# Mutating a minibinder against an Amycolatopsis cupin protein

The target was a cupin domain-containing protein from Amycolatopsis.

Target sequence: MSLVTLSEAPAIDNNNGFVFRPLAVPSRGSTELAIWQLEVAPGAKSERHTVSKEEVFLLRAGSISIEVGDEAHSPAVGDAVILPPETPLLLSNPGDEPAVLTVCTSRGIEGKLNGMVIAPPWAQ

Starting binder sequence: NEVFTEEEKKMLLEMAEWQLKVAMKHKKKNGKDFDDDDKKLFKLYKKAKDDGDADDDDYRELKRLLQKMFSKLA

This is the structural model for those sequences.
């Protein structure tokens, strides 16, 4: 099936203000890519962590702060931020409205935090 | 006292399965044992998937553990 719909995507709530909706991911029919919607609640902040493959963050609505290594970015709606593999990432929404992003990466991406390797369920 | 639908149980087991595959991959590659959270996850997964003995408390713990693992990622 070539069409995957956001309306049928399960919501994966990380219980820290991040809600992931898998879109074009292997369990839904992709072969090479993993793409999901990410909603970030006002005031939510991730831990600083790395991923094993390149990610691209496309801001669709609201505002977001994205730290890539030592660089802090505040992209405009429509902008993209490129995260190289094994580069520290921190996402935060310092605003008072939700932020919505599309996140794109390659199949098989792993997260790493505190020496633990994680299979992000939103990428499967 | 959270109660789980069959759809939610299936999702929790799939999440556990994906995580355990990654943990096993890195155990084989690096020769290190599972960390404590992956060990707990394996026991819960086996109880739910292989033995069929899991109750609602087991699924609550499975959800709690998976959320702990994923809660810091973006």
């Amino acid at each position: 099936m070539s069409l995957v719909t956001l309306s049928e995507a399960p919501a994966i709530d990380n219980n820290n203000g991040f809600v992931f909706r898998p879109l074009a991911v292997p369990s839904r029919g992709s072969t090479e890519l993993a793409i999901w919607q990410l909603e970030v609640a006002p005031g939510a902040k991730s831990e600083r962590h790395t991923v094993s493959k390149e990610e691209v963050f496309l801001l669709r609505a609201g505002s977001i702060s994205i730290e890539v290594g030592d660089e802090a970015h505040s992209p405009a709606v429509g902008d993209a931020v490129i995260l190289p593999p094994e580069t520290p990432l921190l996402l935060s929404n310092p605003g008072d409205e939700p932020a919505v992003l599309t996140v794109c990466t390659s199949r098989g991406i792993e997260g790493k935090l505190n020496g633990m390797v994680i299979a992000p369920p939103w990428a499967q | 006292n959270e109660v789980f639908t069959e759809e939610e149980k299936k999702m929790l087991l799939e999440m556990a399965e994906w995580q355990l595959k990654v943990a096993m991959k890195h155990k084989k590659k690096n020769g290190k044992d599972f960390d404590d959270d992956d060990k707990k996850l394996f026991k819960l997964y086996k109880k739910a998937k292989d033995d069929g003995d899991a109750d609602d408390d087991d699924y609550r713990e499975l959800k709690r553990l998976l959320q702990k693992m994923f809660s810091k990622l973006a």

Every structure and binding change below came from a computational prediction, and none was measured.

## Design 1: L73F

L73F raised predicted affinity over the starting binder. Leu73, in the binder's C-terminal tail, had rested against target His49, Ile118 and Trp122, with a backbone hydrogen bond to Asn14. Phe kept all of these and also reached target Gly111, Lys112, Leu113 and Met116, so the larger ring probably filled this mostly hydrophobic pocket more completely. Elsewhere, binder Lys32 gained a hydrogen bond to the target's Gly115 backbone, while binder Met11 and Met15 lost contact with target Pro10 and Ile12, respectively. This design became the reference.

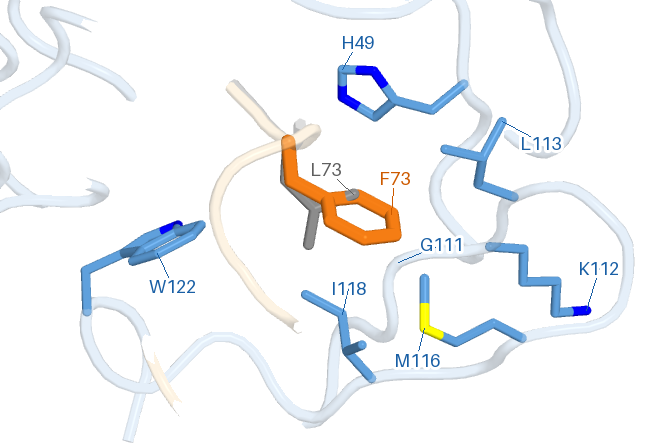
L73F, with the old side chain in gray, the new one in orange and target residues, including His49, Leu113, Ile118 and Trp122, in blue. In every panel, a dashed line is a polar contact in that particular model; the text counts only contacts that most of the models share.

## Design 2: Q19M/K32H/Q67N

With Q19M/K32H/Q67N, predicted affinity fell sharply. Binder Gln19, in helix 1, had hydrogen bonded to the backbone of target Val117 and Ala119. Met cannot replace those amide interactions and kept only the contact with Ile118. Binder His32 lost the bond to target Gly115, and Asn67 bonded to target Asn15 instead of the Asp13 backbone. Losing these bonds to the target's backbone plausibly hurt, though no single mutation could be blamed.

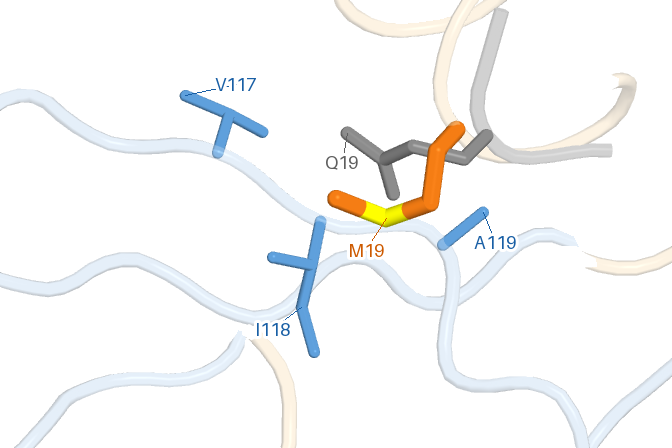
Q19M beside target Val117, Ile118 and Ala119.

## Design 3: F73E

F73E scored far below the reference. The prediction gave no reliable binding arrangement, so there were no new contacts to read. The likely problem was the cost of burying a carboxylate where the ring had lain against target Leu113, Met116, Ile118 and Trp122.

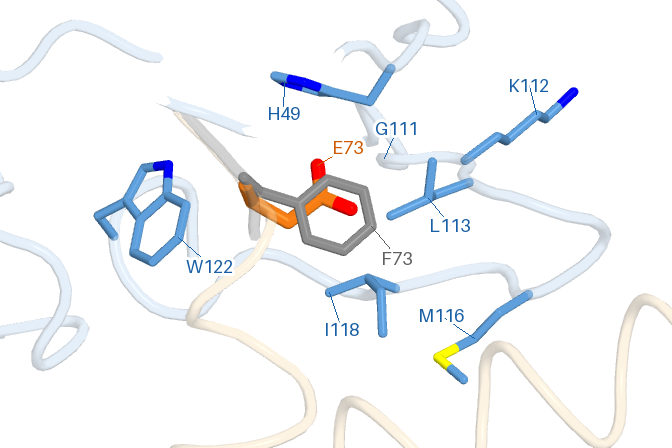
F73E with target His49, Leu113, Met116, Ile118 and Trp122.

## Design 4: K25R/F70H/A74W

Predicted affinity dropped for K25R/F70H/A74W. Binder Arg25 preserved the salt bridge to target Glu110, while His70, in helix 3, stayed on target Pro121 and Trp122 but lost Ile118. At the binder's last position, Trp gave up alanine's contacts with target Phe18 and Leu91 for many others, including Trp36, Val51, Glu55 and Pro120.

Meanwhile, binder Ser71 lost its bond to target Asn14, and Phe73 came off target Trp122. The bulky indole may have displaced the tail, although the more polar His70 could also have contributed.

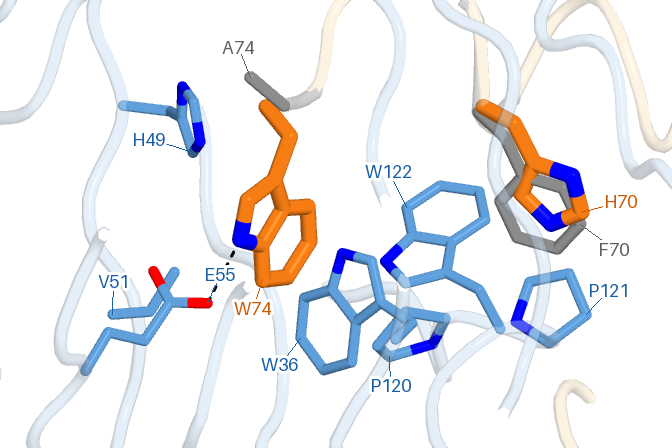
A74W and F70H among target Trp36, His49, Glu55, Pro121 and Trp122.

## Design 5: Q19E/F70N/F73Y

Q19E/F70N/F73Y landed far below the reference, and the binder could not be placed with confidence. Glu19 lacked the amide that could donate hydrogen bonds to the target's backbone. Asn70 replaced a ring that had covered target Ile118, Pro121 and Trp122 with a small polar group, and Tyr73 added a hydroxyl to the pocket. This design alone could not separate their effects.

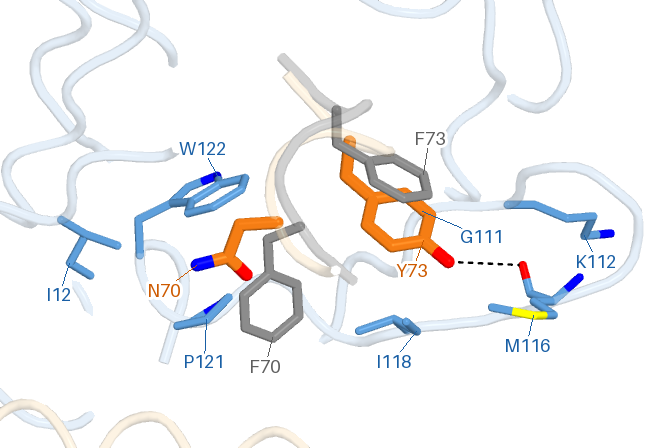
F73Y and F70N near target Met116, Ile118, Pro121 and Trp122.

## Design 6: F73Y

F73Y by itself left predicted affinity about level. Binder Tyr73 kept most of phenylalanine's contacts, losing target Met116 but adding a hydrogen bond to the Leu113 backbone. Finding a partner may have offset the cost of burying the hydroxyl. This pointed to Q19E, F70N or the combination as the trouble in design 5. The reference kept Phe73.

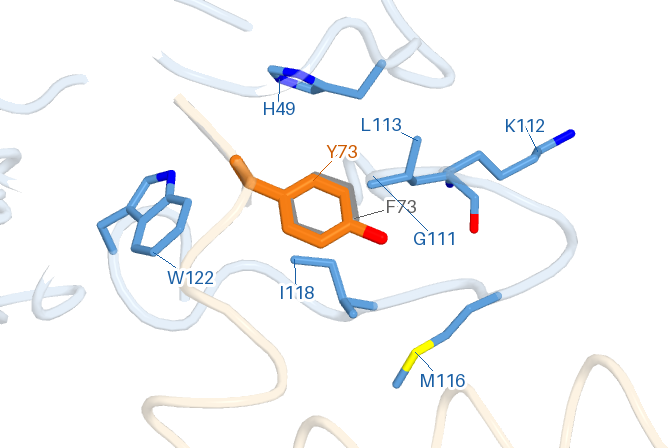
F73Y with target His49, Leu113, Met116 and Trp122.

## Design 7: F70M

F70M scored about the same as the reference. Binder Met70 still lay against target Pro121 and Trp122, and traded Ile118 for Ile12 and Asn14. A flexible hydrophobic chain apparently served this patch as well as a ring, but with no clear gain it was not adopted here.

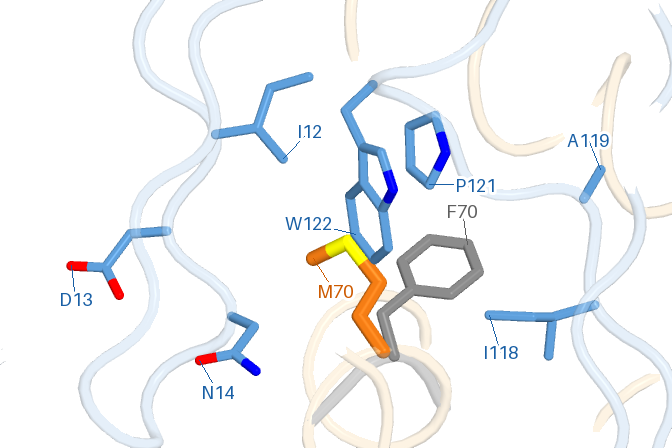
F70M beside target Ile12, Asn14, Ile118, Pro121 and Trp122.

## Design 8: H26N/K32Y/F70Y

The H26N/K32Y/F70Y combination lowered predicted affinity. Binder Asn26 lost histidine's hydrogen bond to target Glu110 and bonded to the Gly115 backbone instead, while binder Tyr32 touched Gly115 without lysine's hydrogen bond. Tyr70 met the same target residues as Phe. Its hydroxyl may have suited that nonpolar patch poorly, but the contacts did not single out a cause.

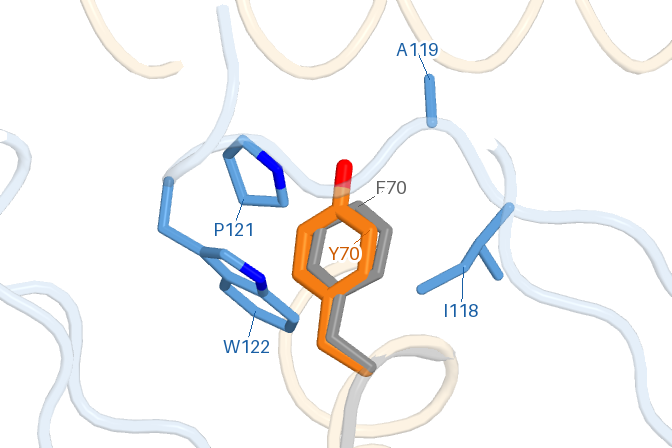
F70Y next to target Ile118, Pro121 and Trp122.

## Design 9: M15F/S71Y/F73H

Predicted affinity fell steeply with M15F/S71Y/F73H, which yielded no trustworthy model of the complex. Binder Met15 had touched target Pro121, and the backbone of Ser71 had bonded to target Asn14 and Asn16. Large rings at those positions could have crowded the interface, while the smaller, more polar His73 may have filled its pocket poorly.

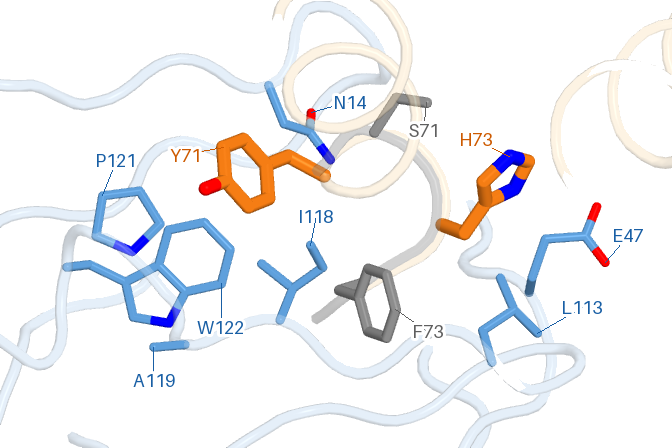
F73H and S71Y with target Asn14, Glu47, Leu113, Ile118 and Trp122.

## Design 10: V22H

V22H scored below the reference. Binder Val22, in helix 1, had sat against target Glu110, Val117 and Ala119. His gained a hydrogen bond to Glu110 but lost Val117, and binder Lys25 lost its salt bridge to the same glutamate. The larger side chain seemed to compete with its neighbor, so the new bond came at the expense of an existing one.

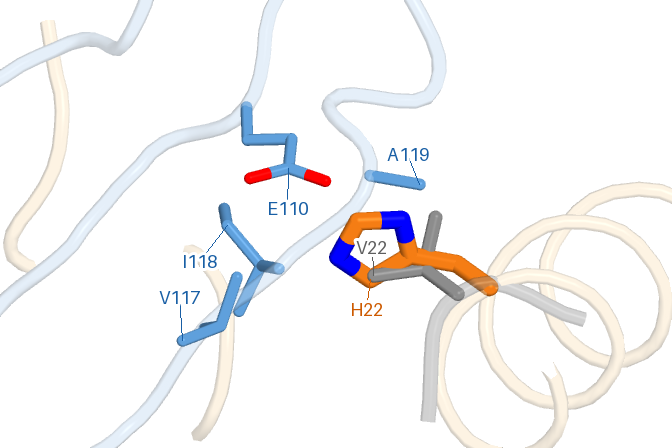
V22H beside target Glu110, Val117 and Ala119.

## Design 11: V22A/H26N/D35S

V22A/H26N/D35S made little difference to predicted affinity. Binder Ala22 touched only target Ala119, Asn26 kept only target Val117, and Ser35 lost a marginal contact with target Met116. The bond from binder Lys32 to target Gly115 also disappeared. These contacts therefore looked dispensable, and because the Lys25 salt bridge survived, the result fitted the idea that interference caused the drop in design 10. The reference was unchanged.

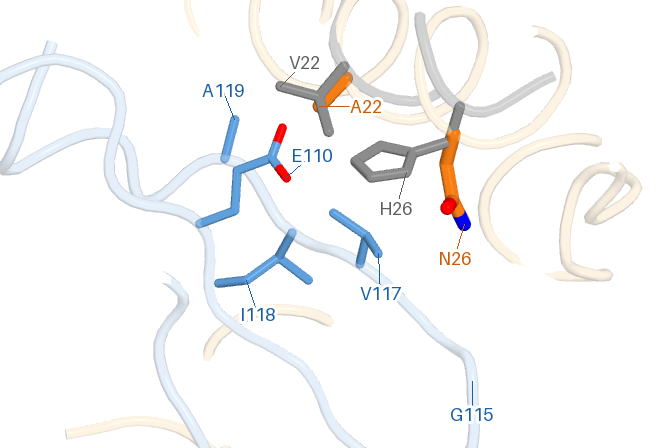
V22A and H26N near target Glu110, Gly115, Val117 and Ala119.

## Design 12: F73W

With F73W, predicted affinity declined. Binder Trp73 held the backbone bond to target Asn14 and all the pocket contacts except Lys112. So small a change did not fully explain the drop, but the fused rings may have been too wide for a site that accepted Phe and Tyr.

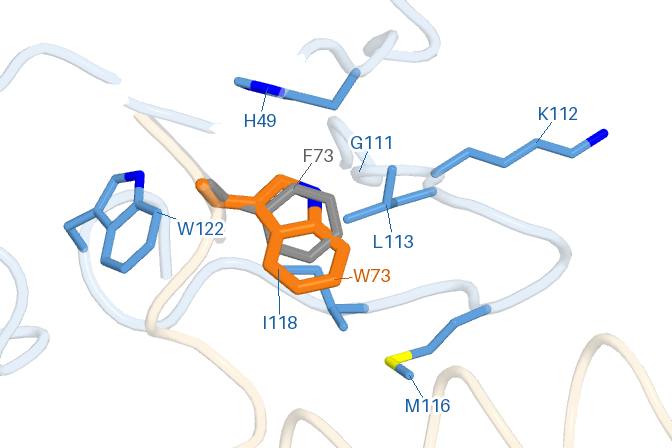
F73W among target His49, Lys112, Leu113, Ile118 and Trp122.

## Design 13: A74E

A74E came in below the reference. Binder Ala74 had nestled against target Phe18 and Leu91, with a backbone hydrogen bond to His49. Glu lost all three interactions and instead lay against Phe20 and His49. A longer, charged side chain probably could not occupy alanine's nonpolar niche and pulled the terminus out of position.

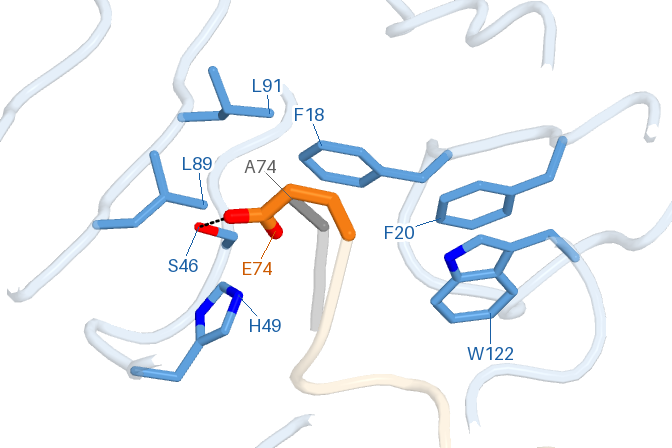
A74E with target Phe18, Phe20, His49 and Leu91.

## Design 14: K32R/K72S/A74G

Predicted affinity held steady for K32R/K72S/A74G. Binder Arg32 kept the bond to target Gly115. Ser72 lost contact with target Leu113 but retained the backbone-to-backbone bond with Glu47. Gly74 gave up target Phe18 and Leu91 yet still bonded to His49. This suggested that the backbone bonds at binder positions 72 and 74 mattered more than the side chains. None of these mutations was kept.

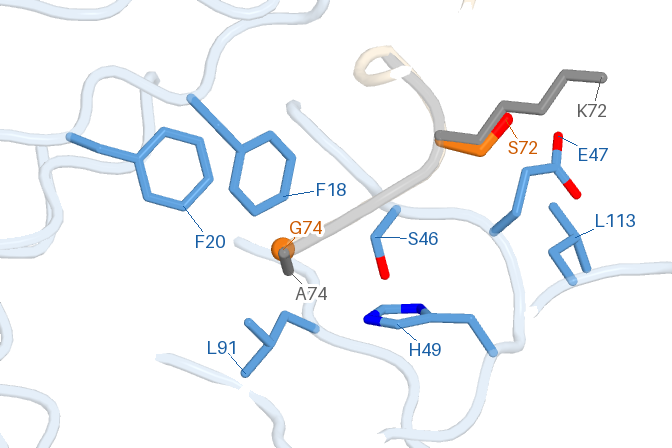
A74G and K72S near target Phe18, Glu47, His49, Leu91 and Leu113.

## Design 15: V22A/F70M/K72P

V22A/F70M/K72P scored above the reference. Binder Ala22 only grazed target Glu110 and Ala119, and Met70 again met target Ile12, Asn14, Pro121 and Trp122. Pro72 kept lysine's contacts with target Glu47 and Leu113, including the backbone bond to Glu47, which proline can accept through its carbonyl.

The contacts offered no clear explanation for the gain. Proline may have stiffened the tail in its bound shape, but K72P was never tested alone, so the credit belonged to the combination. This design became the new reference.

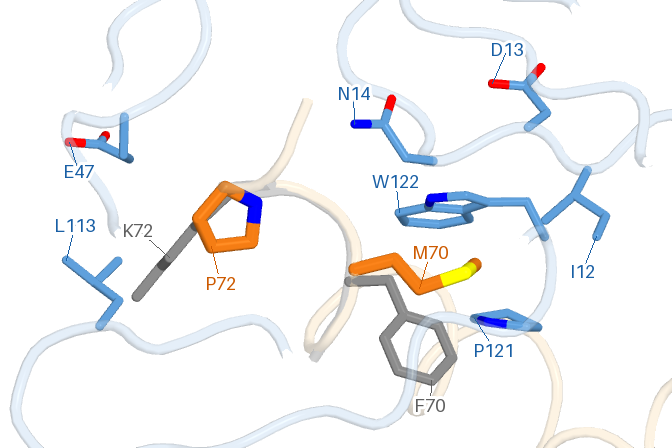
F70M and K72P with target Ile12, Glu47, Leu113, Pro121 and Trp122.

## Design 16: M15L/K32R/F73V

M15L/K32R/F73V sent predicted affinity far below the new reference, leaving the binder's placement uncertain. Arg32 had been tolerated in design 14, and Leu15 was a conservative replacement for the Met that touched target Pro121. The main suspect was therefore binder Val73, likely too short to fill the pocket, though it was not tested separately.

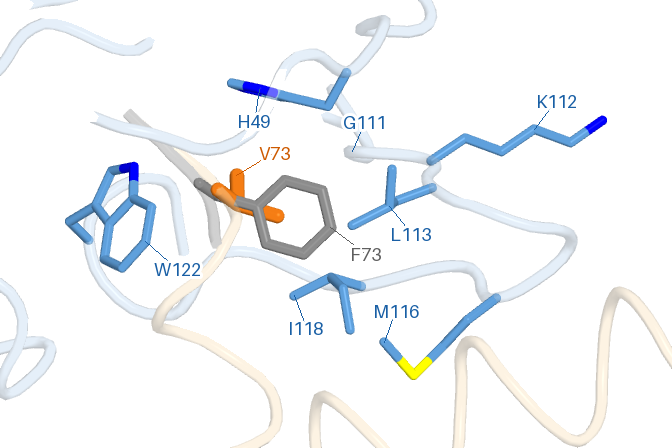
F73V among target His49, Leu113, Met116, Ile118 and Trp122.

## The final binder and what the target wants

Design 15 was the best overall. It carried V22A/F70M/K72P/L73F, scored above the starting binder and had a confidently predicted interface.

Final binder sequence: NEVFTEEEKKMLLEMAEWQLKAAMKHKKKNGKDFDDDDKKLFKLYKKAKDDGDADDDDYRELKRLLQKMMSPFA

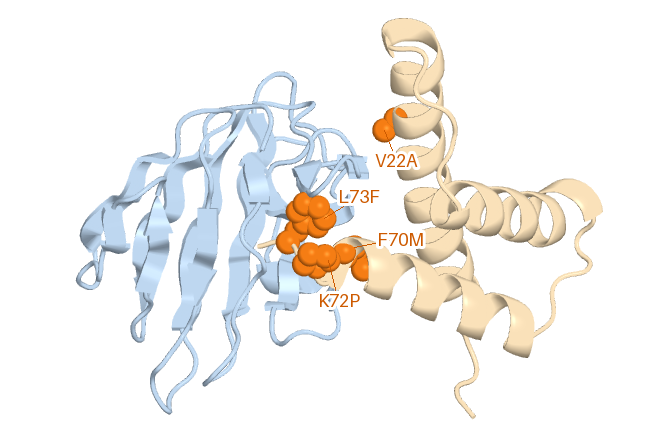
The final complex, with the target in pale blue, the binder in pale orange and the side chains that differ from the start as orange spheres.

The predictions favored Phe at binder position 73, in the pocket formed by target His49, Leu113, Met116, Ile118 and Trp122. Tyr did about as well, Leu and Trp less well, and Glu far worse. Around it, they favored a tail whose backbone bonded to target Asn14, Asn16, Glu47 and His49, with Ser at 71 and a small residue at 74. Pro at 72 belonged to the best combination. Position 70 suited hydrophobic Phe or Met over target Pro121 and Trp122, while more polar replacements appeared only in lower-scoring combinations.

In helix 1, the predictions supported keeping Gln19 bonded to the backbone of target Val117 and Ala119, although it was only changed alongside other mutations. They also favored a small residue at 22, leaving Lys25 free to pair with target Glu110. Binder positions 26, 32 and 35 looked more forgiving. The changes to avoid were negative charge at 73 or 74, a poorly sized side chain at 73, and bulk that added contacts while disrupting existing hydrogen bonds or the salt bridge.